# Designing a minibinder against a DUF2132 domain-containing protein

The target is a DUF2132 domain-containing protein with this sequence: MSSIQPNNPLHGKTLEMILTELVNRFGWEELGYQIRINCFISNPSIKSSLTFLRKTPWARQKVEELYIKKIKA

The starting minibinder is: QLSKAALEESKKKGLELFPTFSNKQQVLFGEALEEVVPGLLRGPESFDLATMKEIAKALEKYEGDDKKIKKAIRKIIRKALQ

Folding the sequences together gives this model.
């Protein structure tokens, strides 16, 4: 779990907060282009995407990496 | 035989196939992947088109049987990563 170190760029951020900020910045269409998963492309929603990401560590990591690169940078 | 460029193109084409899988199919893929290589955090971009096509066939062949699907996908992934 990469989220609980004091100098972690994700410190204080839940997955829901991270996803919400990405969706607000880019919209679902661009997010689905950046990360090619079905839940961002077909009938996207925060709830369904969180369910998928919590079950899918590799996809969660890609979302977190995109957030660091595009929002926290 | 295959150049680095041809291998990268095959992986790009395989990755383009992945979004056509349903959410449930993508979850089953991820569960099978985690079971084979726990904690490695690899995704569908690690696999060439031939491997992704084998996975697509297993998803179709065993539709409705999650355990058989994951067993087949684990076998395909192990072969691809050997």
């Amino acid at each position: 779990m990469s989220s609980i170190q004091p100098n972690n760029p994700l410190h204080g951020k839940t997955l829901e907060m991270i996803l919400t900020e990405l969706v607000n910045r880019f919209g679902w269409e661009e997010l689905g282009y950046q990360i090619r998963i079905n839940c961002f492309i077909s009938n996207p929603s925060i709830k369904s995407s969180l369910t998928f990401l919590r079950k899918t560590p590799w996809a969660r990591q890609k979302v977190e990496e995109l957030y660091i690169k595009k929002i926290k940078a | 035989q295959l150049s680095k460029a041809a291998l990268e193109e095959s992986k790009k084409k395989g990755l383009e196939l992945f979004p056509t899988f349903s959410n449930k199919q993508q979850v089953l893929f991820g569960e099978a992947l985690e079971e084979v290589v726990p904690g490695l955090l690899r995704g569908p971009e690690s696999f060439d088109l031939a491997t992704m096509k084998e996975i697509a066939k297993a998803l179709e062949k065993y539709e409705g049987d999650d355990k058989k699907i994951k067993k087949a996908i684990r076998k395909i992934i192990r072969k691809a990563l050997q």

All structures and outcomes described here are computed by a structure prediction model, and no binding has been measured.

## Around target Arg36, Asn38 and Cys39

The first round makes the binder replacement N23D, which scores far below the starting design. Asn23, in the binder's second helix, rests against target Asn38 and Cys39 and hydrogen bonds to the Cys39 backbone. With aspartate, the model cannot place the binder reliably, leaving no new contacts to compare. Aspartate keeps the shape of asparagine but trades a hydrogen bond donor for a negative charge, which this version of the binder may not accommodate.

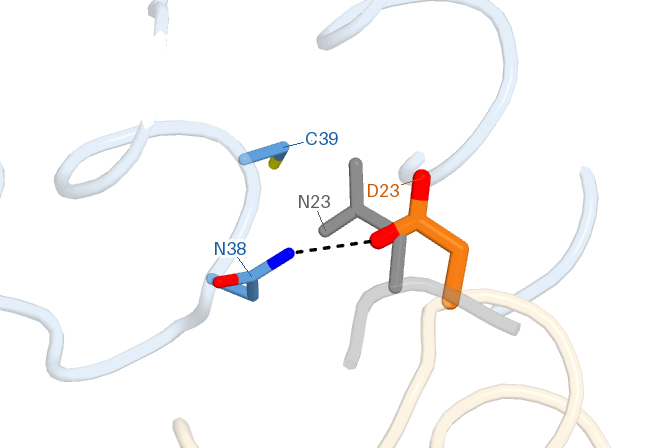
N23D beside target Asn38 and Cys39, with the old side chain in gray, the new one in orange and target residues in blue. In every panel, a dashed line is a polar contact in that particular model; some don't hold up in repeat predictions, and the text doesn't count them.

Next comes N23R, and its predicted effect is negative. Arginine still lies against target Asn38 and Cys39, but the backbone hydrogen bond to Cys39 gives way to bonds with Asn38 and the backbone of Ser42 and Asn43. These may not repay the cost of holding a long, flexible side chain still. The starting design stays in place.

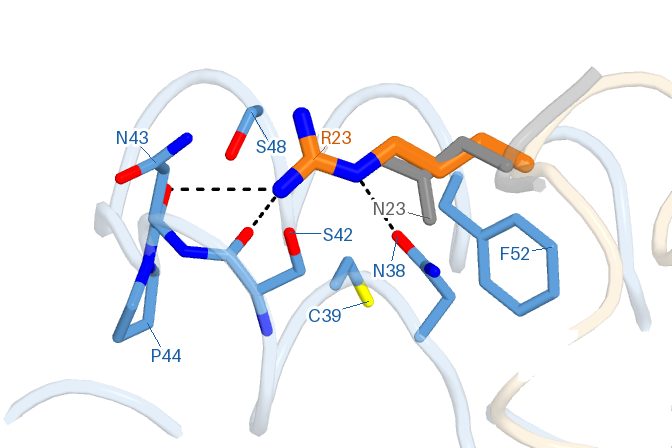
N23R with target Asn38, Cys39, Ser42 and Asn43.

P19A, in the binder's first helix, is favored by the calculation. Pro19 leans on target Arg36 and makes a backbone hydrogen bond to Asn38. Alanine keeps the Arg36 contact and loses that bond, while binder Glu16 gains a salt bridge to Arg36. Removing the rigid proline ring plausibly lets this part of the helix settle differently against the arginine. This becomes the best design so far, and Ala19 is carried forward.

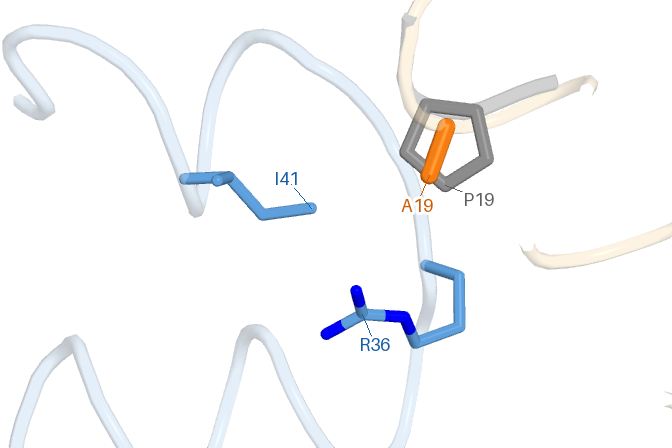
P19A with target Arg36 and Ile41.

## The Phe52 and Trp58 face

The following round tries F29Y in the second helix, and it scores below the best design so far. Binder Phe29 only grazes target Trp58, whereas tyrosine packs against it, so the contacts alone do not explain the decline. One possibility is that the added hydroxyl is partly buried without a good partner. Phe29 stays.

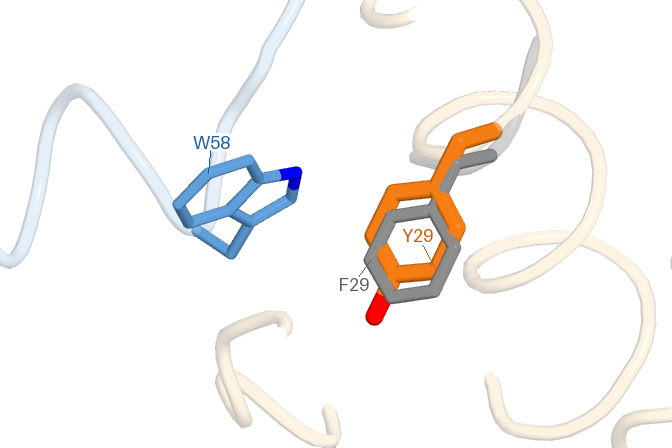
F29Y next to target Trp58.

With N23Y, the prediction is essentially unchanged. Tyrosine keeps the contact with target Cys39, but gives up asparagine's contact with Asn38 and its bond to the Cys39 backbone. Instead it lies against Phe52 and hydrogen bonds to that residue's backbone, and binder Val27 gains contact with target Lys55. The gains and losses seem to cancel, and the replacement is not kept.

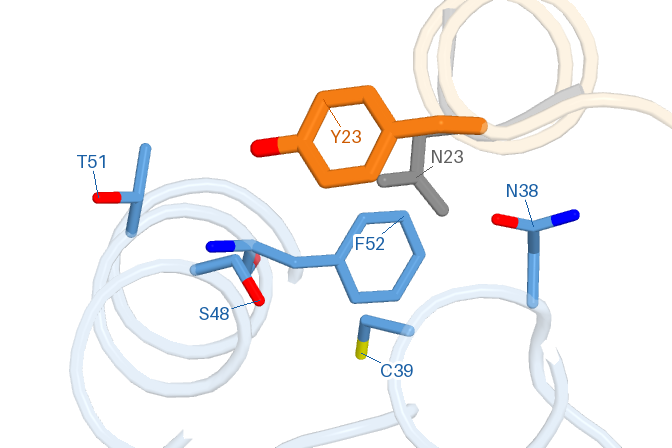
N23Y among target Asn38, Cys39 and Phe52.

L41M, in the loop after the binder's second helix, scores about level with the best design so far. In this comparison Leu41 packs against target Pro57, and the longer methionine reaches both Pro57 and Gln61. Either hydrophobic side chain appears able to cover this patch, with no clear benefit from the extra reach. Leucine is retained.

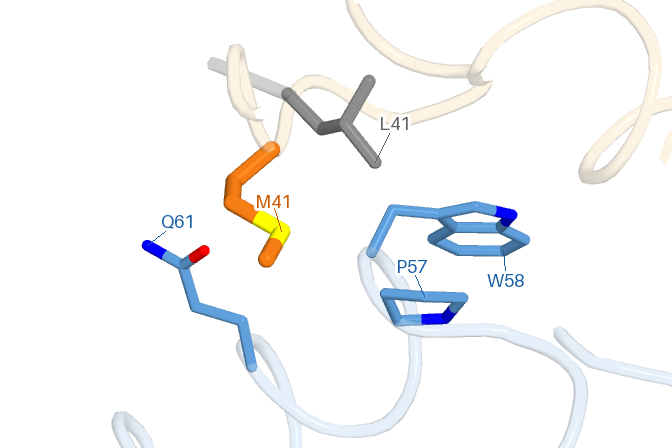
L41M with target Pro57, Trp58 and Gln61.

## From target Cys39 to Lys55

N23D is now tried on the binder carrying Ala19, and the predicted effect is positive. Like asparagine, aspartate touches target Cys39 and bonds to its backbone, and it turns the packing against Asn38 into a hydrogen bond. Binder Val27 gains contact with target Lys55, while binder Phe21 loses its backbone bond to Asn38. Asp23 joins the best design so far.

The same replacement scores far below the start in the first round, and the only sequence difference between the two attempts is position 19. The ring of Pro19 may hold the backbone in a way that denies the carboxylate good partners, although the contacts cannot establish this. A replacement's value can depend on its neighbors, so it can be worth retesting after one of them changes.

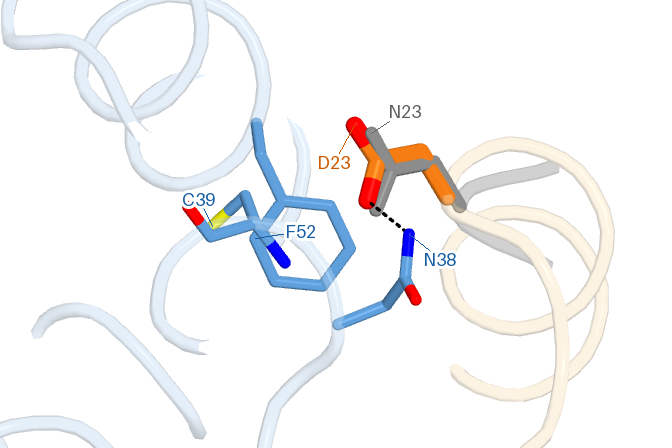
N23D with target Asn38, Cys39 and Phe52.

The calculation strongly disfavors V27T, a turn further along the second helix. Binder Val27 packs against target Phe52 and Lys55, but threonine only brushes Phe52 and loses Lys55. The two side chains are nearly the same size, with a hydroxyl in place of a methyl. This suggests that the aromatic ring and the lysine's hydrocarbon stem need a nonpolar partner, and Val27 remains.

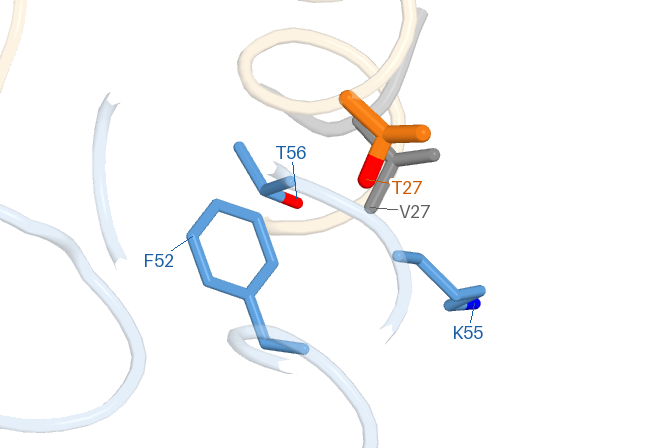
V27T facing target Phe52, Lys55 and Thr56.

## The binder's loops and target Lys62

D48P makes no appreciable difference to the prediction. Neither aspartate nor proline at this binder loop position has a lasting contact with the target. The loop seems to tolerate losing a charge and gaining a backbone restraint here, and Asp48 is left as it is.

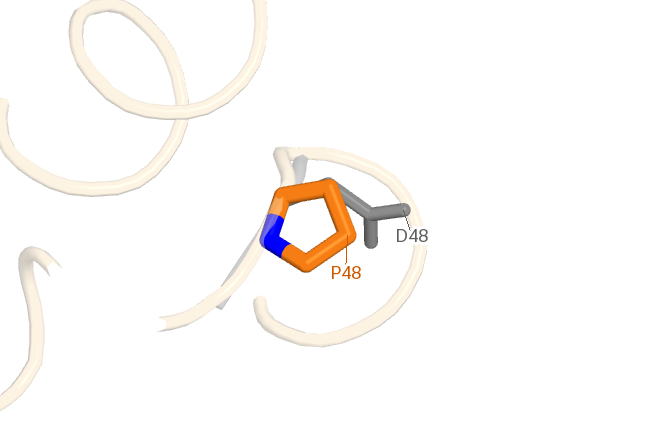
D48P, with no target residue close enough to be drawn.

For E45Y, in the same loop, the predicted effect is strongly negative. Binder Glu45 forms a salt bridge with target Lys62. Tyrosine lies against that lysine and hydrogen bonds to the Arg36 backbone, but it cannot pair with the charge, and binder Val27 also loses contact with target Lys55. The salt bridge may therefore help position the binder well beyond this loop. Glutamate stays.

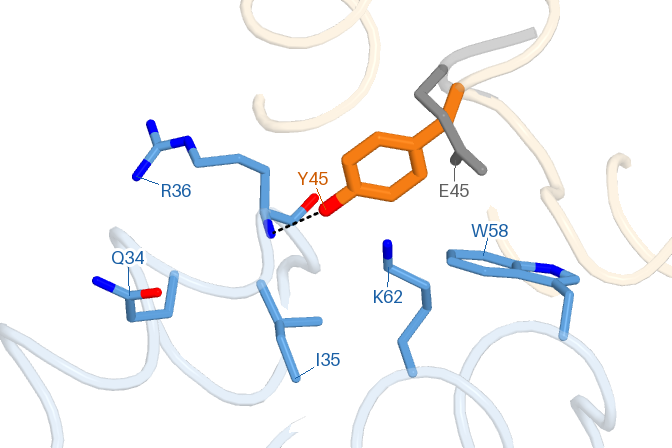
E45Y with target Arg36, Trp58 and Lys62.

S22T, in the short link between the binder's first two helices, scores much the same as the best design so far. Serine and threonine both make only glancing contact with target Asn38. The extra methyl apparently finds nothing useful to cover, and it is not carried forward.

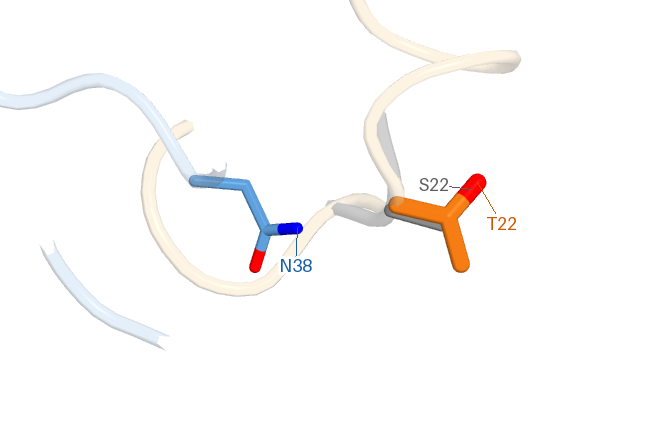
S22T near target Asn38.

The round that tests L40E scores above the best design so far. Neither side chain at this binder loop position touches the target consistently, so direct contacts do not account for the gain. Glutamate might suit a solvent-facing site better than leucine, or offer a distant attraction to the target's lysines and arginines. Glu40 is carried forward with Ala19 and Asp23.

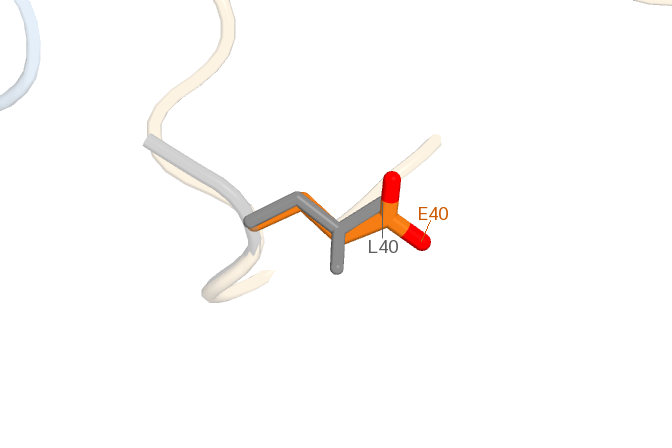
L40E, with no target residue within drawing range.

## Between target Asn38 and Trp58

Q26L, in the second helix, is heavily disfavored by the calculation. Binder Gln26 fits against target Ile37, Asn38 and Phe52 and hydrogen bonds to the Asn38 backbone. With leucine, no dependable arrangement of the complex emerges. Although isoleucine and phenylalanine make the site look hydrophobic, leucine cannot supply the backbone bond, and its branched shape may fit poorly. Gln26 is kept.

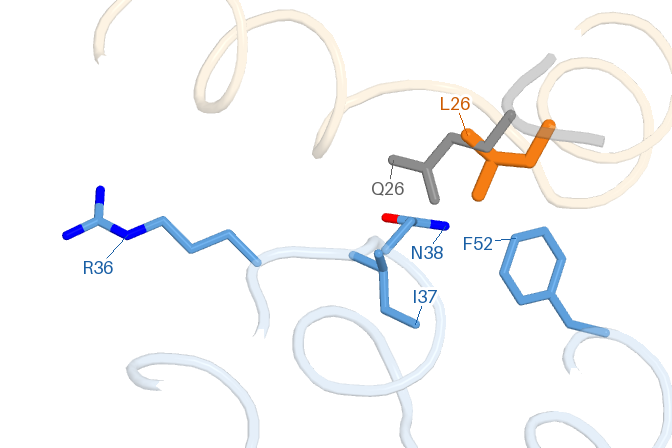
Q26L among target Ile37, Asn38 and Phe52.

G30R, another turn along that helix, scores far below the best design so far. Binder Gly30 makes slight contact with target Trp58, and with arginine the model is unsure where the binder belongs. A likely reading is that glycine lets the helix approach closely, leaving no room for a long side chain. Positive charge near target Lys55 could also contribute. Glycine remains.

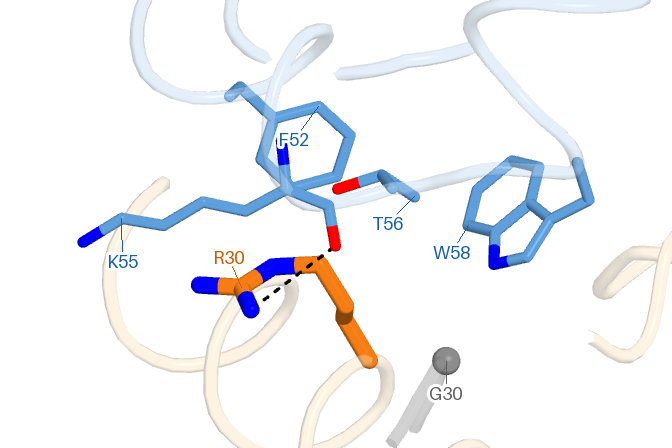
G30R facing target Phe52, Lys55, Thr56 and Trp58.

The loop replacement R42I has a large negative predicted effect. Both arginine and isoleucine scarcely reach target Trp58, but the neighboring binder Leu41 loses the packing it has against that tryptophan in the best design so far. The effect thus looks indirect: a branched hydrophobic residue may reshape the loop that presents Leu41. Arg42 is retained.

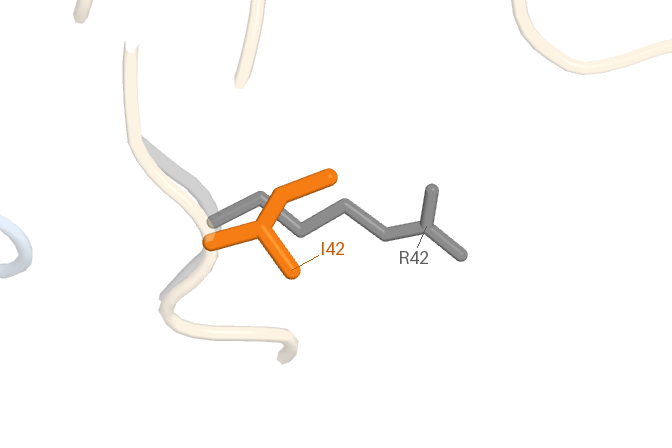
R42I, with no target residue near enough to appear.

D23Y is disfavored by the calculation. Binder Asp23 hydrogen bonds to target Asn38 and the Cys39 backbone. Tyrosine loses both bonds, packing against Cys39 and Phe52 and bonding to the Phe52 backbone, while binder Phe21 regains its backbone bond to Asn38. This agrees with the earlier rounds on the Ala19 binder, where tyrosine matches asparagine and aspartate surpasses it. The short carboxylate appears to use this polar site better, and it stays.

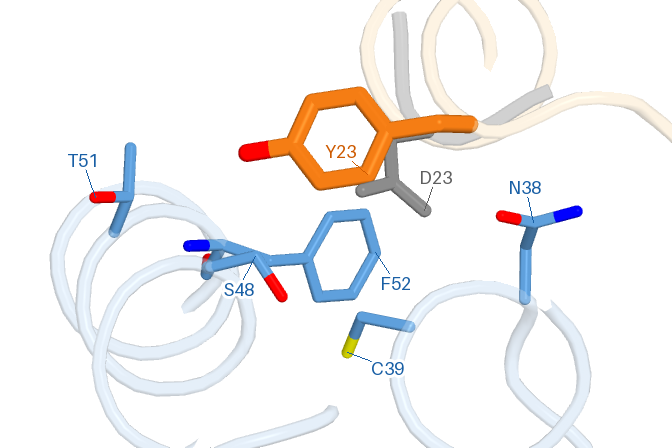
D23Y with target Asn38, Cys39 and Phe52.

## The resulting complex

The best design overall combines P19A, N23D and L40E. It scores far above the starting design, and its interface is predicted with confidence.

Its sequence is: QLSKAALEESKKKGLELFATFSDKQQVLFGEALEEVVPGELRGPESFDLATMKEIAKALEKYEGDDKKIKKAIRKIIRKALQ

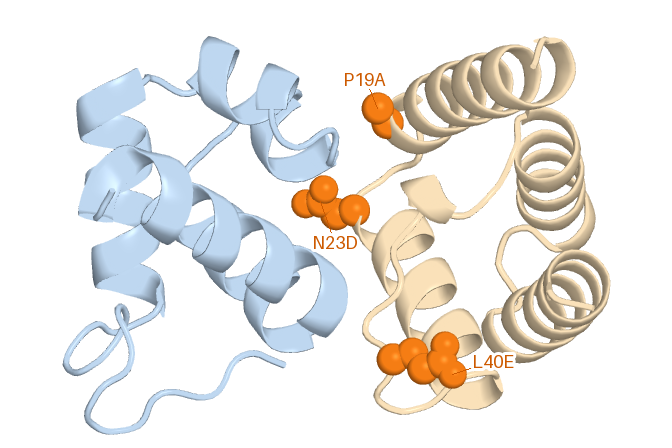
The whole final complex, with the target in pale blue, the binder in pale orange and the side chains changed by P19A, N23D and L40E as orange spheres.

## What the predictions favor against this target

At target Asn38 and Cys39, the predictions favor compact polar side chains that can reach the backbone. Binder Gln26 bonds to the Asn38 backbone while packing against Ile37 and Phe52, and Asp23 bonds to Asn38 and the Cys39 backbone. Aspartate is favored with alanine at position 19 and strongly disfavored with proline there. Binder Ala19 and Leu15 cover target Arg36.

The face from target Phe52 to Gln61 is predicted to prefer nonpolar partners. Binder Val27 meets Phe52 and Lys55, while Phe18, Leu41 and Pro44 gather on Trp58. Leu41 also covers Pro57 and Gln61, and methionine does about as well at that position. Nearby, the calculation prefers phenylalanine to tyrosine at binder position 29 and glycine to arginine at 30.

In the binder's loop, the predictions favor an acidic residue at position 45 to pair with target Lys62. Glu40 and Arg42 are also preferred to the hydrophobic alternatives compared with them, despite having little or no direct contact. Positions 22 and 48 tolerate the replacements tried.

The predictions argue most strongly against removing the polar tip of Gln26, adding a hydroxyl at position 27, crowding position 30, putting isoleucine at 42 or giving up the charge of Glu45. They also give no reason to add contacts for their own sake, since the larger side chains at positions 23, 29 and 41 reach more of the target without scoring higher.